# Side-chain swaps in a minibinder against a bacterial CopG domain protein

Target, a ribbon-helix-helix CopG domain-containing protein: MNADKVKVRLNFVVSPEVNEALETLAHKTGGTKTEVFRRAIALMEVVVDAKQQGKRIGIADKDQPLVTEIIGI

Starting minibinder, 88 residues: PNPGNYTATFDMEKKLVDGFMKKAKALKLPNVTIKAKQIDKNTVRITLKGDLFDVLSLVQVYKKELKKAGDDVDLEINIKAKPKPADQ

Folding the sequences together gives this model.
């Protein structure tokens, strides 16, 4: 068996409402829906790993410590 | 906030399916369903339906199974919107 590198094709079907949100985000960021979704997946990996380590996820203004916790993730 | 707004489909080598399903069920994710359909001798099509967090959690399980098998993994993501219901 050959030890080849593997690309995994992952096909998502989303509701019309989700698709519209992705189009809006792509427009605002100057990118594509796929790029927006890929970034969302990468962020979710960080969130899952952090919560499994007992960490909290938060938001801060620029140059401020994290003081606002994101709840419900 | 509607559970089940996402359907993810990917094709998995048959040899990985048992390990994937075992780990997926161990997570006890409440808002996702998993369907598996063998589409050829060595390939099973996995369909996940659920909310985004649970669907992505199972995608991560698959990525980890591939890395354990020694595969370098790169995700090629394709997105399609469901059509709006047409008047019949």
């Amino acid at each position: 068996m050959n030890a080849d590198k593997v690309k995994v094709r992952l096909n998502f079907v989303v509701s019309p409402e989700v698709n519209e949100a992705l189009e809006t985000l792509a427009h605002k960021t100057g990118g594509t829906k796929t790029e927006v979704f890929r970034r969302a997946i990468a962020l979710m990996e960080v969130v899952v790993d952090a919560k499994q380590q007992g960490k909290r996820i938060g938001i801060a203004d620029k140059d401020q410590p994290l003081v606002t916790e994101i709840i419900g993730i | 906030p509607n559970p089940g707004n996402y359907t993810a489909t990917f094709d998995m080598e048959k040899k990985l399916v048992d390990g994937f399903m075992k780990k997926a069920k161990a997570l006890k994710l409440p808002n996702v369903t998993i369907k598996a359909k063998q589409i050829d001798k060595n390939t099973v099509r996995i369909t996940l339906k659920g909310d985004l967090f649970d669907v992505l959690s199972l995608v991560q399980v698959y990525k980890k199974e591939l890395k354990k098998a020694g595969d370098d993994v790169d995700l090629e993501i394709n997105i399609k919107a469901k059509p709006k219901p047409a008047d019949q």

The site combined the target's strand, V6 to V14, with neighboring helical residues such as V18, F37, I41, M44 and E45. Binder strands 1 and 4 paired with the target strand through backbone hydrogen bonds, while binder helix 2 covered a largely hydrophobic surface spanning strand and helix. All structures and outcomes here were computed, and only experiments could confirm them.

Each mutant was made from, and compared with, the template, meaning the best design up to that point. Swaps always refer to binder residues.

## L75→F + K80→L

In strand 4, L75 touched target V8 and hydrogen-bonded through its backbone to target R38, while K80 paired with the backbone of target F12 and V14. The double mutant ranked about level with the template and was set aside. F75 additionally reached target L10, and the hydrogen bonds persisted, probably because they did not depend on either binder side chain.

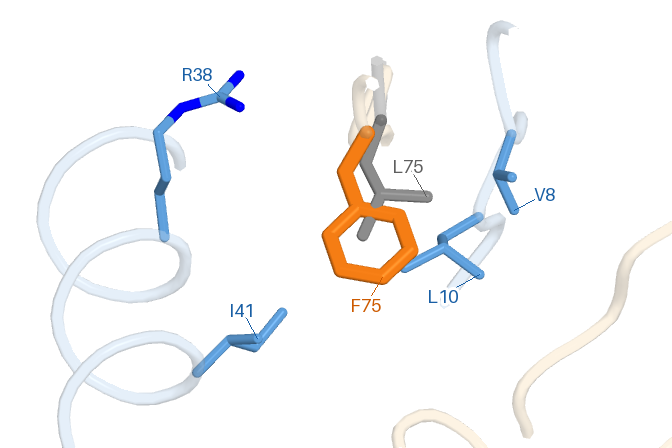
L75→F with target V8, L10, R38 and I41, showing the old side chain in gray, the new one in orange and target residues in blue. Throughout, dashed lines are the polar contacts of just the one model drawn; the description keeps to bonds found in a majority of the models.

## D71→M

Loop residue D71 lay against target V6. With methionine there, the predicted effect was neutral, and the template stayed. M71 touched the same valine, so a more hydrophobic partner seemed to offer little at this edge of the site.

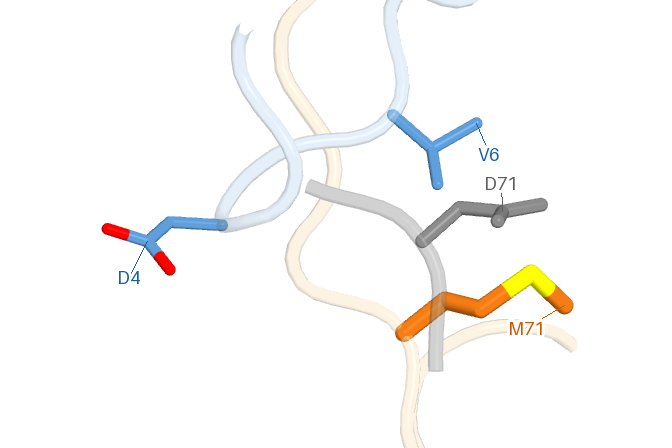
D71→M beside target D4 and V6.

## F10→W

F10, in strand 1, rested on target L10. The modelled interface neither improved nor deteriorated appreciably, and phenylalanine was retained. W10 kept the contact, suggesting that the position had room for a larger aromatic ring but no particular use for it.

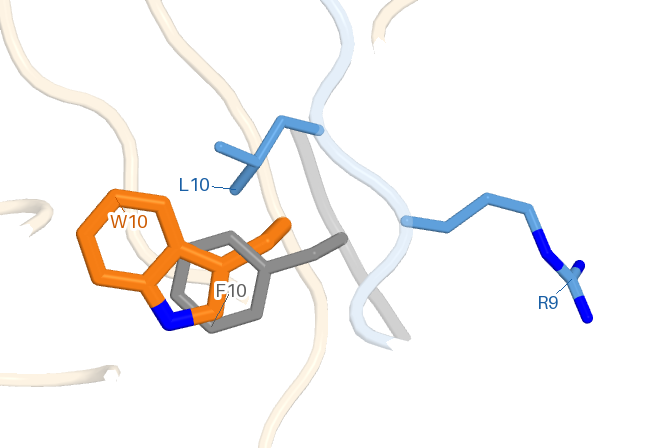
F10→W with target R9 and L10.

## P1→S + Y62→M

The N-terminal P1 had no lasting contact with the target, and Y62 in helix 2 touched target V8. This mutant ranked better and became the template. S1 likewise made no stable contact, and M62 still lay against target V8. A flexible methionine might fit that valine more easily, but the contacts did not explain the gain, and this comparison could not assign it to either swap.

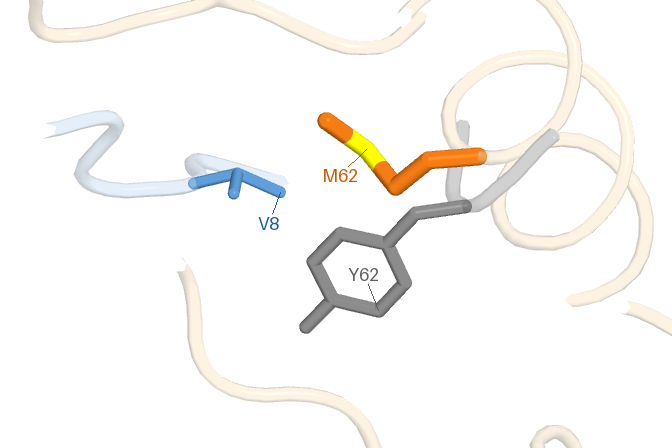
Y62→M next to target V8.

## Y6→Q

In strand 1, Y6 leaned on target V14 and V18. The predicted effect of glutamine was positive, and the swap was carried forward. Q6 gave up target V14, stayed against V18 and formed a hydrogen bond to the backbone of target S15. Packing also shifted elsewhere, with binder L52 reaching target V18 and binder L27 taking over from F53 at target V48. The amide probably suited the polar backbone where the target strand ends.

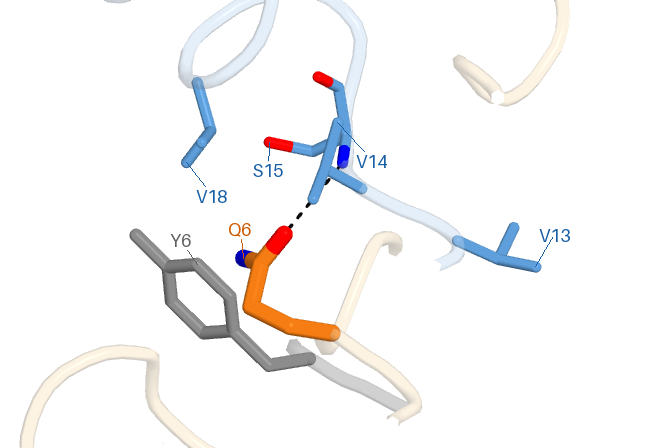
Y6→Q among target V13, V14, S15 and V18.

## G4→L + K80→I

Loop residue G4 had no consistent target partner, whereas K80 paired with target F12 and V14. The mutant ranked far worse and was dropped. It could not be placed reliably on the target, leaving no contacts to interpret. Since leucine had been tolerated at position 80, the loss of glycine's backbone freedom was a plausible cause, although an effect of the β-branched isoleucine could not be excluded.

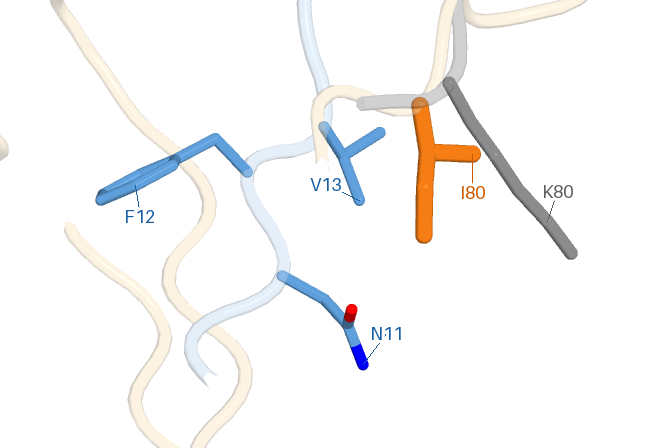
K80→I with target N11, F12 and V13.

## F10→N

This swap put a small amide in place of the ring that touched target L10. The predicted effect was strongly negative, and F10 stayed. No dependable binding arrangement emerged. Given the tolerance for tryptophan, the position probably needed hydrophobic bulk, either to cover the target's leucine or to support the binder's own core.

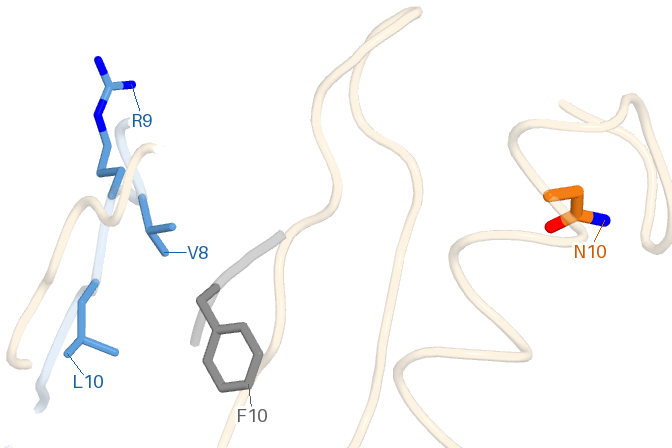
F10→N, laid onto the template's pose, with target V8, R9 and L10.

## L27→T

L27, in helix 1, contacted target V48 and Q52. Threonine was expected neither to help nor to hurt, and was not adopted. T27 no longer held a target contact, but binder K63 and K67 formed salt bridges with target E45, and binder L75 reached target I41. These gains may have offset the loss, or the leucine may have contributed little.

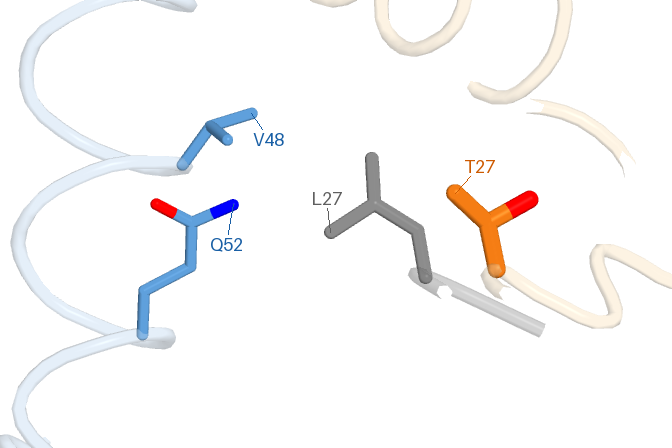
L27→T near target V48 and Q52.

## I79→F

From strand 4, I79 nestled against target L22, K33 and F37. The modelled interface deteriorated with phenylalanine, so the template was unchanged. F79 kept those partners and added target F12 and T34. However, binder I77 lost target F12, binder Q6 lost target V18 and binder L27 lost target V48. The ring probably crowded a space that isoleucine already filled, disturbing the fit elsewhere.

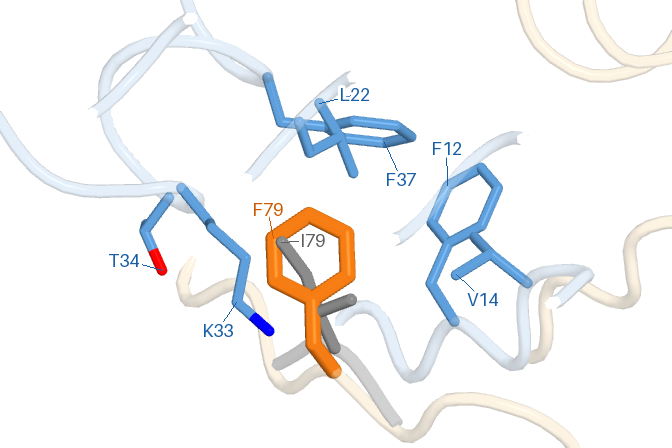
I79→F among target F12, V14, L22, K33, T34 and F37.

## A8→Y + K84→Q

A8 in strand 1 sat against target F12, and loop residue K84 against target P16. Together the swaps were expected to hurt considerably, and neither was kept. Q84 preserved its contact, while Y8 spread across target F12, V14 and F37. In binder helix 2, L56 lost target F12 and V59 lost target L10. The bulky tyrosine may have wedged that helix away, though its effect was not isolated.

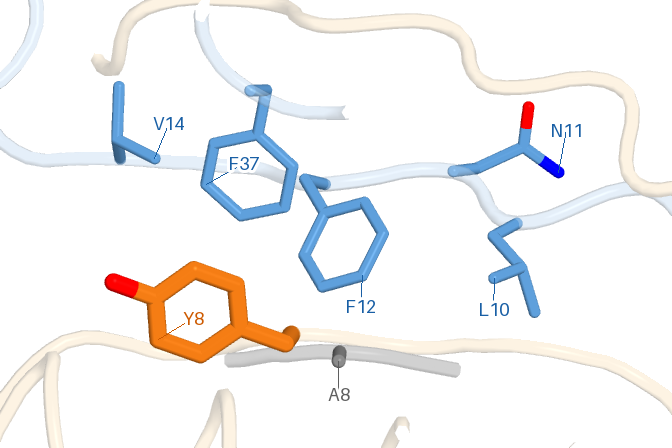
A8→Y with target L10, N11, F12, V14 and F37.

## Q60→A

Q60, in helix 2, lay across target M44, E45 and V48. The modelled interface improved, and the alanine mutant became the template. A60 still touched target M44 and E45. Binder S57 now reached target M44, and binder K63 settled against target E45, recovering a salt bridge seen in the starting design. The shorter side chain probably let the helices fit more closely. The bridge alone seemed an insufficient explanation, having also appeared with L27→T.

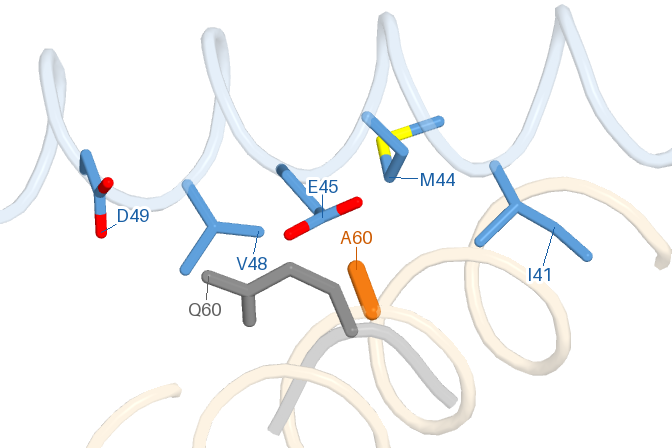
Q60→A facing target I41, M44, E45, V48 and D49.

## A8→S

Serine added a hydroxyl to the methyl group that rested on target F12. The mutant ranked far worse, and alanine remained. S8 had no stable target partner, and the binder shifted position, losing the contacts of Q6 and the pairing of T7 with target V13. New contacts included backbone pairing between binder N42 and target K7. Burying a polar group against the target's phenylalanine was probably unfavorable, even with so little added volume.

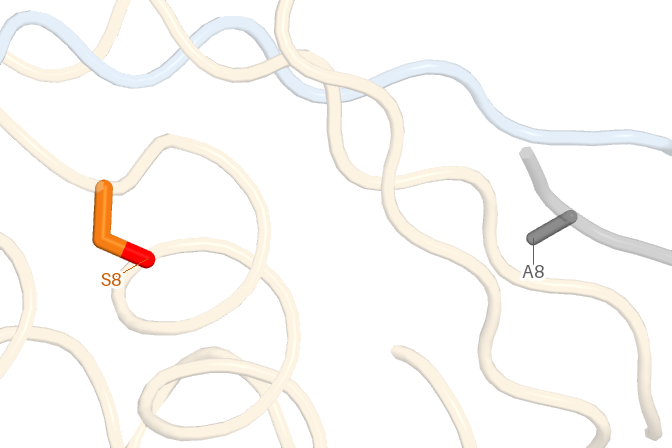
A8→S, with the old binder laid onto the new pose and no target residue near enough to draw.

## Q6→F

Q6 touched target V18 and hydrogen-bonded to the backbone of target S15. For phenylalanine the predicted effect was negative, and glutamine was kept. F6 lay on target V14 and V18, as tyrosine had, but the hydrogen bond disappeared and binder L52 lost target V18. Both aromatic residues thus ranked below glutamine, consistent with a benefit from its hydrogen bond or slimmer shape.

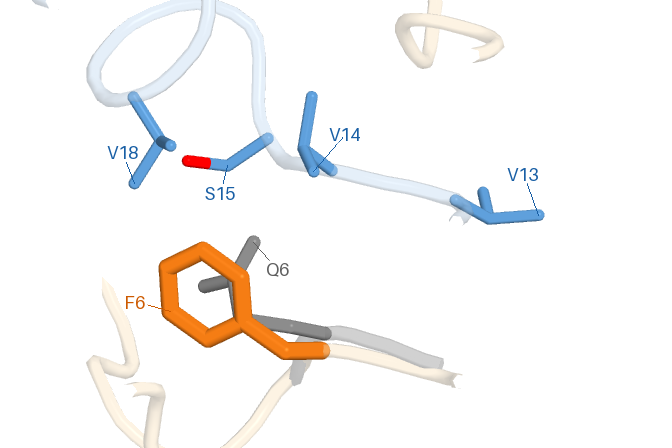
Q6→F beside target V13, V14, S15 and V18.

## M62→Y

M62 contacted target V8, and this swap restored the starting tyrosine. The ranking hardly moved, so methionine stayed in the template. Y62 touched target V8 and L10, while binder L75 gained and binder V59 lost contact with that leucine. Either side chain appeared adequate. The earlier gain might therefore have involved P1→S, but the intervening swaps at positions 6 and 60 left this uncertain.

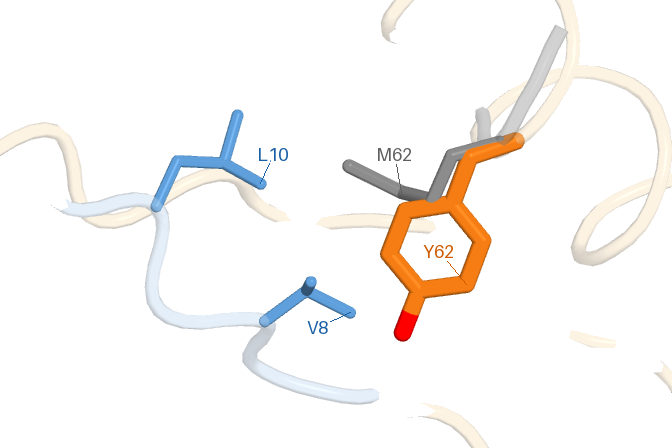
M62→Y with target V8 and L10.

## D74→G

In strand 4, D74 touched target K5 and K7 and paired with the backbone of target V6 and V8. Removing its side chain had little predicted effect, and the swap was not carried forward. G74 lost the lysine contacts but preserved the pairing, suggesting that the backbone did most of the work here.

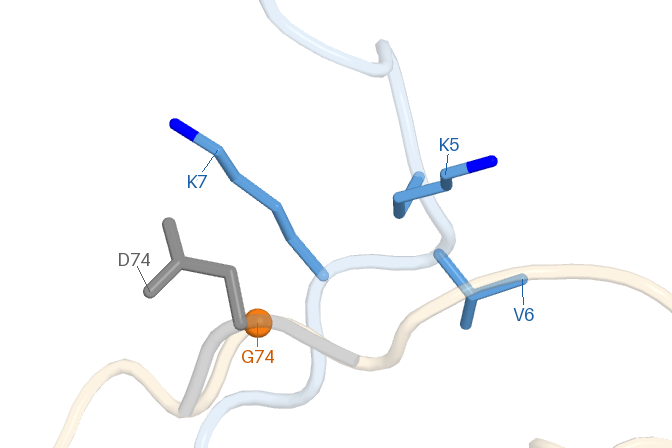
D74→G alongside target K5, V6 and K7.

## K82→T

K82, in the loop after strand 4, lay against target V13 and paired with target V14. The mutant ranked about the same as the template, which was retained. T82 kept the pairing and added a hydrogen bond to the backbone of target V14, but lost target V13. The polar gain and the packing loss may have cancelled.

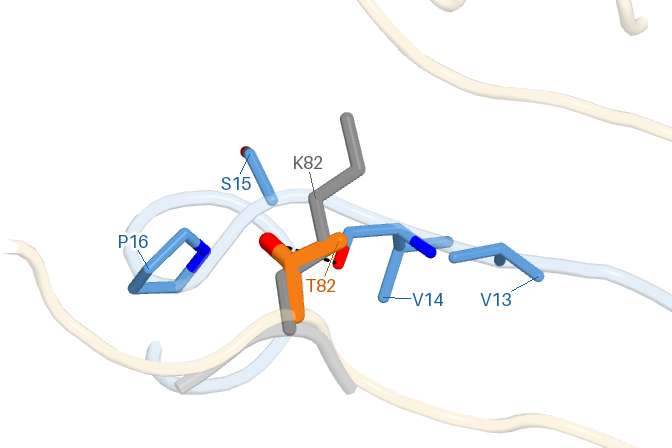
K82→T near target V13, V14, S15 and P16.

## E76→Y

E76, in strand 4, made backbone hydrogen bonds with target V8 and L10. Tyrosine was expected to make little difference and was not taken up. Y76 maintained those bonds and leaned on target K7. Nearby, binder I77 gained target L10, while binder N78 lost its hydrogen bond to target N11. Here too, strand pairing seemed to matter more than the side chain.

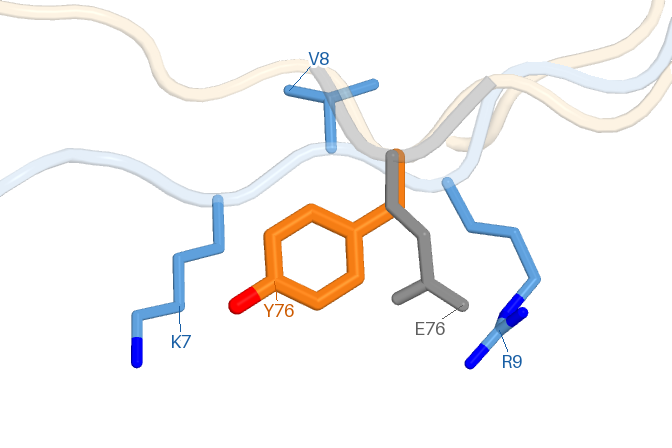
E76→Y with target K7, V8 and R9.

## K23→L + D71→Q

K23 in helix 1 had no persistent target contact, and D71 only grazed target D4. The combined predicted effect was negligible, leaving the template in place. L23 reached target Q52 and Q71 met target V6, while binder V59 lost target F12. As with D71→M, changes at the rim appeared to add little.

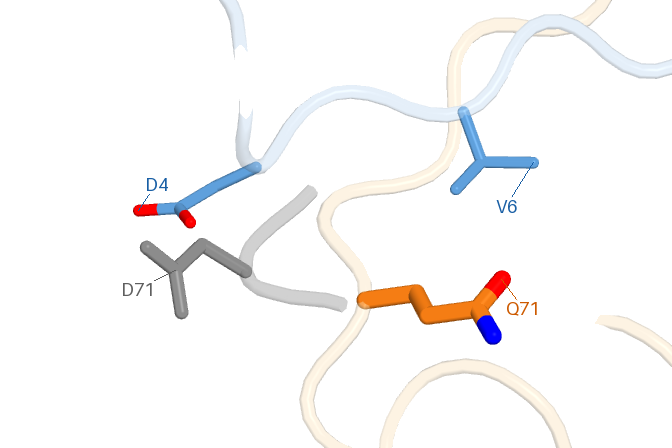
D71→Q beside target D4 and V6.

## P1→S + Y6→Q + Q60→A + Y62→M

The best design overall carried these four swaps. It ranked far better than the starting minibinder, and its interface was predicted with confidence.

Final sequence: SNPGNQTATFDMEKKLVDGFMKKAKALKLPNVTIKAKQIDKNTVRITLKGDLFDVLSLVAVMKKELKKAGDDVDLEINIKAKPKPADQ

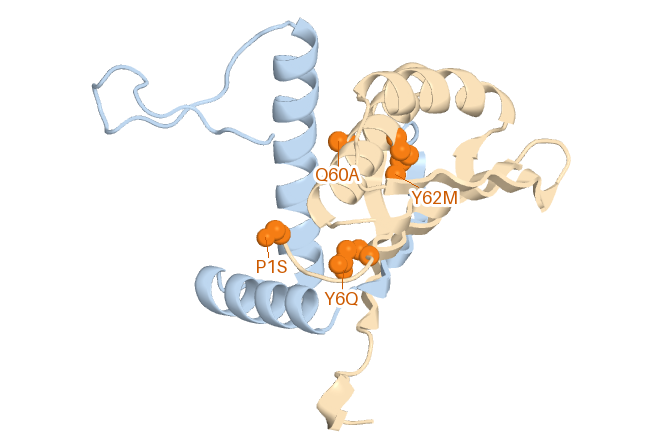
The whole final complex, with the target in pale blue, the binder in pale orange and side chains that differ from the start as orange spheres.

## What the predictions favored

The predictions favored a binder that held the target strand from both sides, through the backbones of T7 and T9 and of alternating residues from D72 to K82. Hydrophobic binder residues completed the interface: F10 on target L10, I77 and I79 around target F37, and L52, F53, L56 and V59 along helix 2.

The preferred binder side chains were a large aromatic at position 10, a small nonpolar alanine at 8 against target F12, and isoleucine over phenylalanine at 79. Position 6 favored glutamine, able to hydrogen-bond to the backbone of target S15. Position 60 favored alanine against target M44 and E45, with binder K63 and K64 nearby forming salt bridges to target E45 and D49. Binder positions 27, 62, 71, 74, 76 and 82 accepted the alternatives tested with little predicted change.

The predictions argued against small polar residues at binder positions 8 and 10 and against aromatic rings at 6 and 79. They also disfavored A8→Y + K84→Q and G4→L + K80→I, each tested only as a pair. Larger side chains often touched more of the target without ranking better, so a close fit that preserved strand pairing and neighboring packing appeared to matter more than added bulk.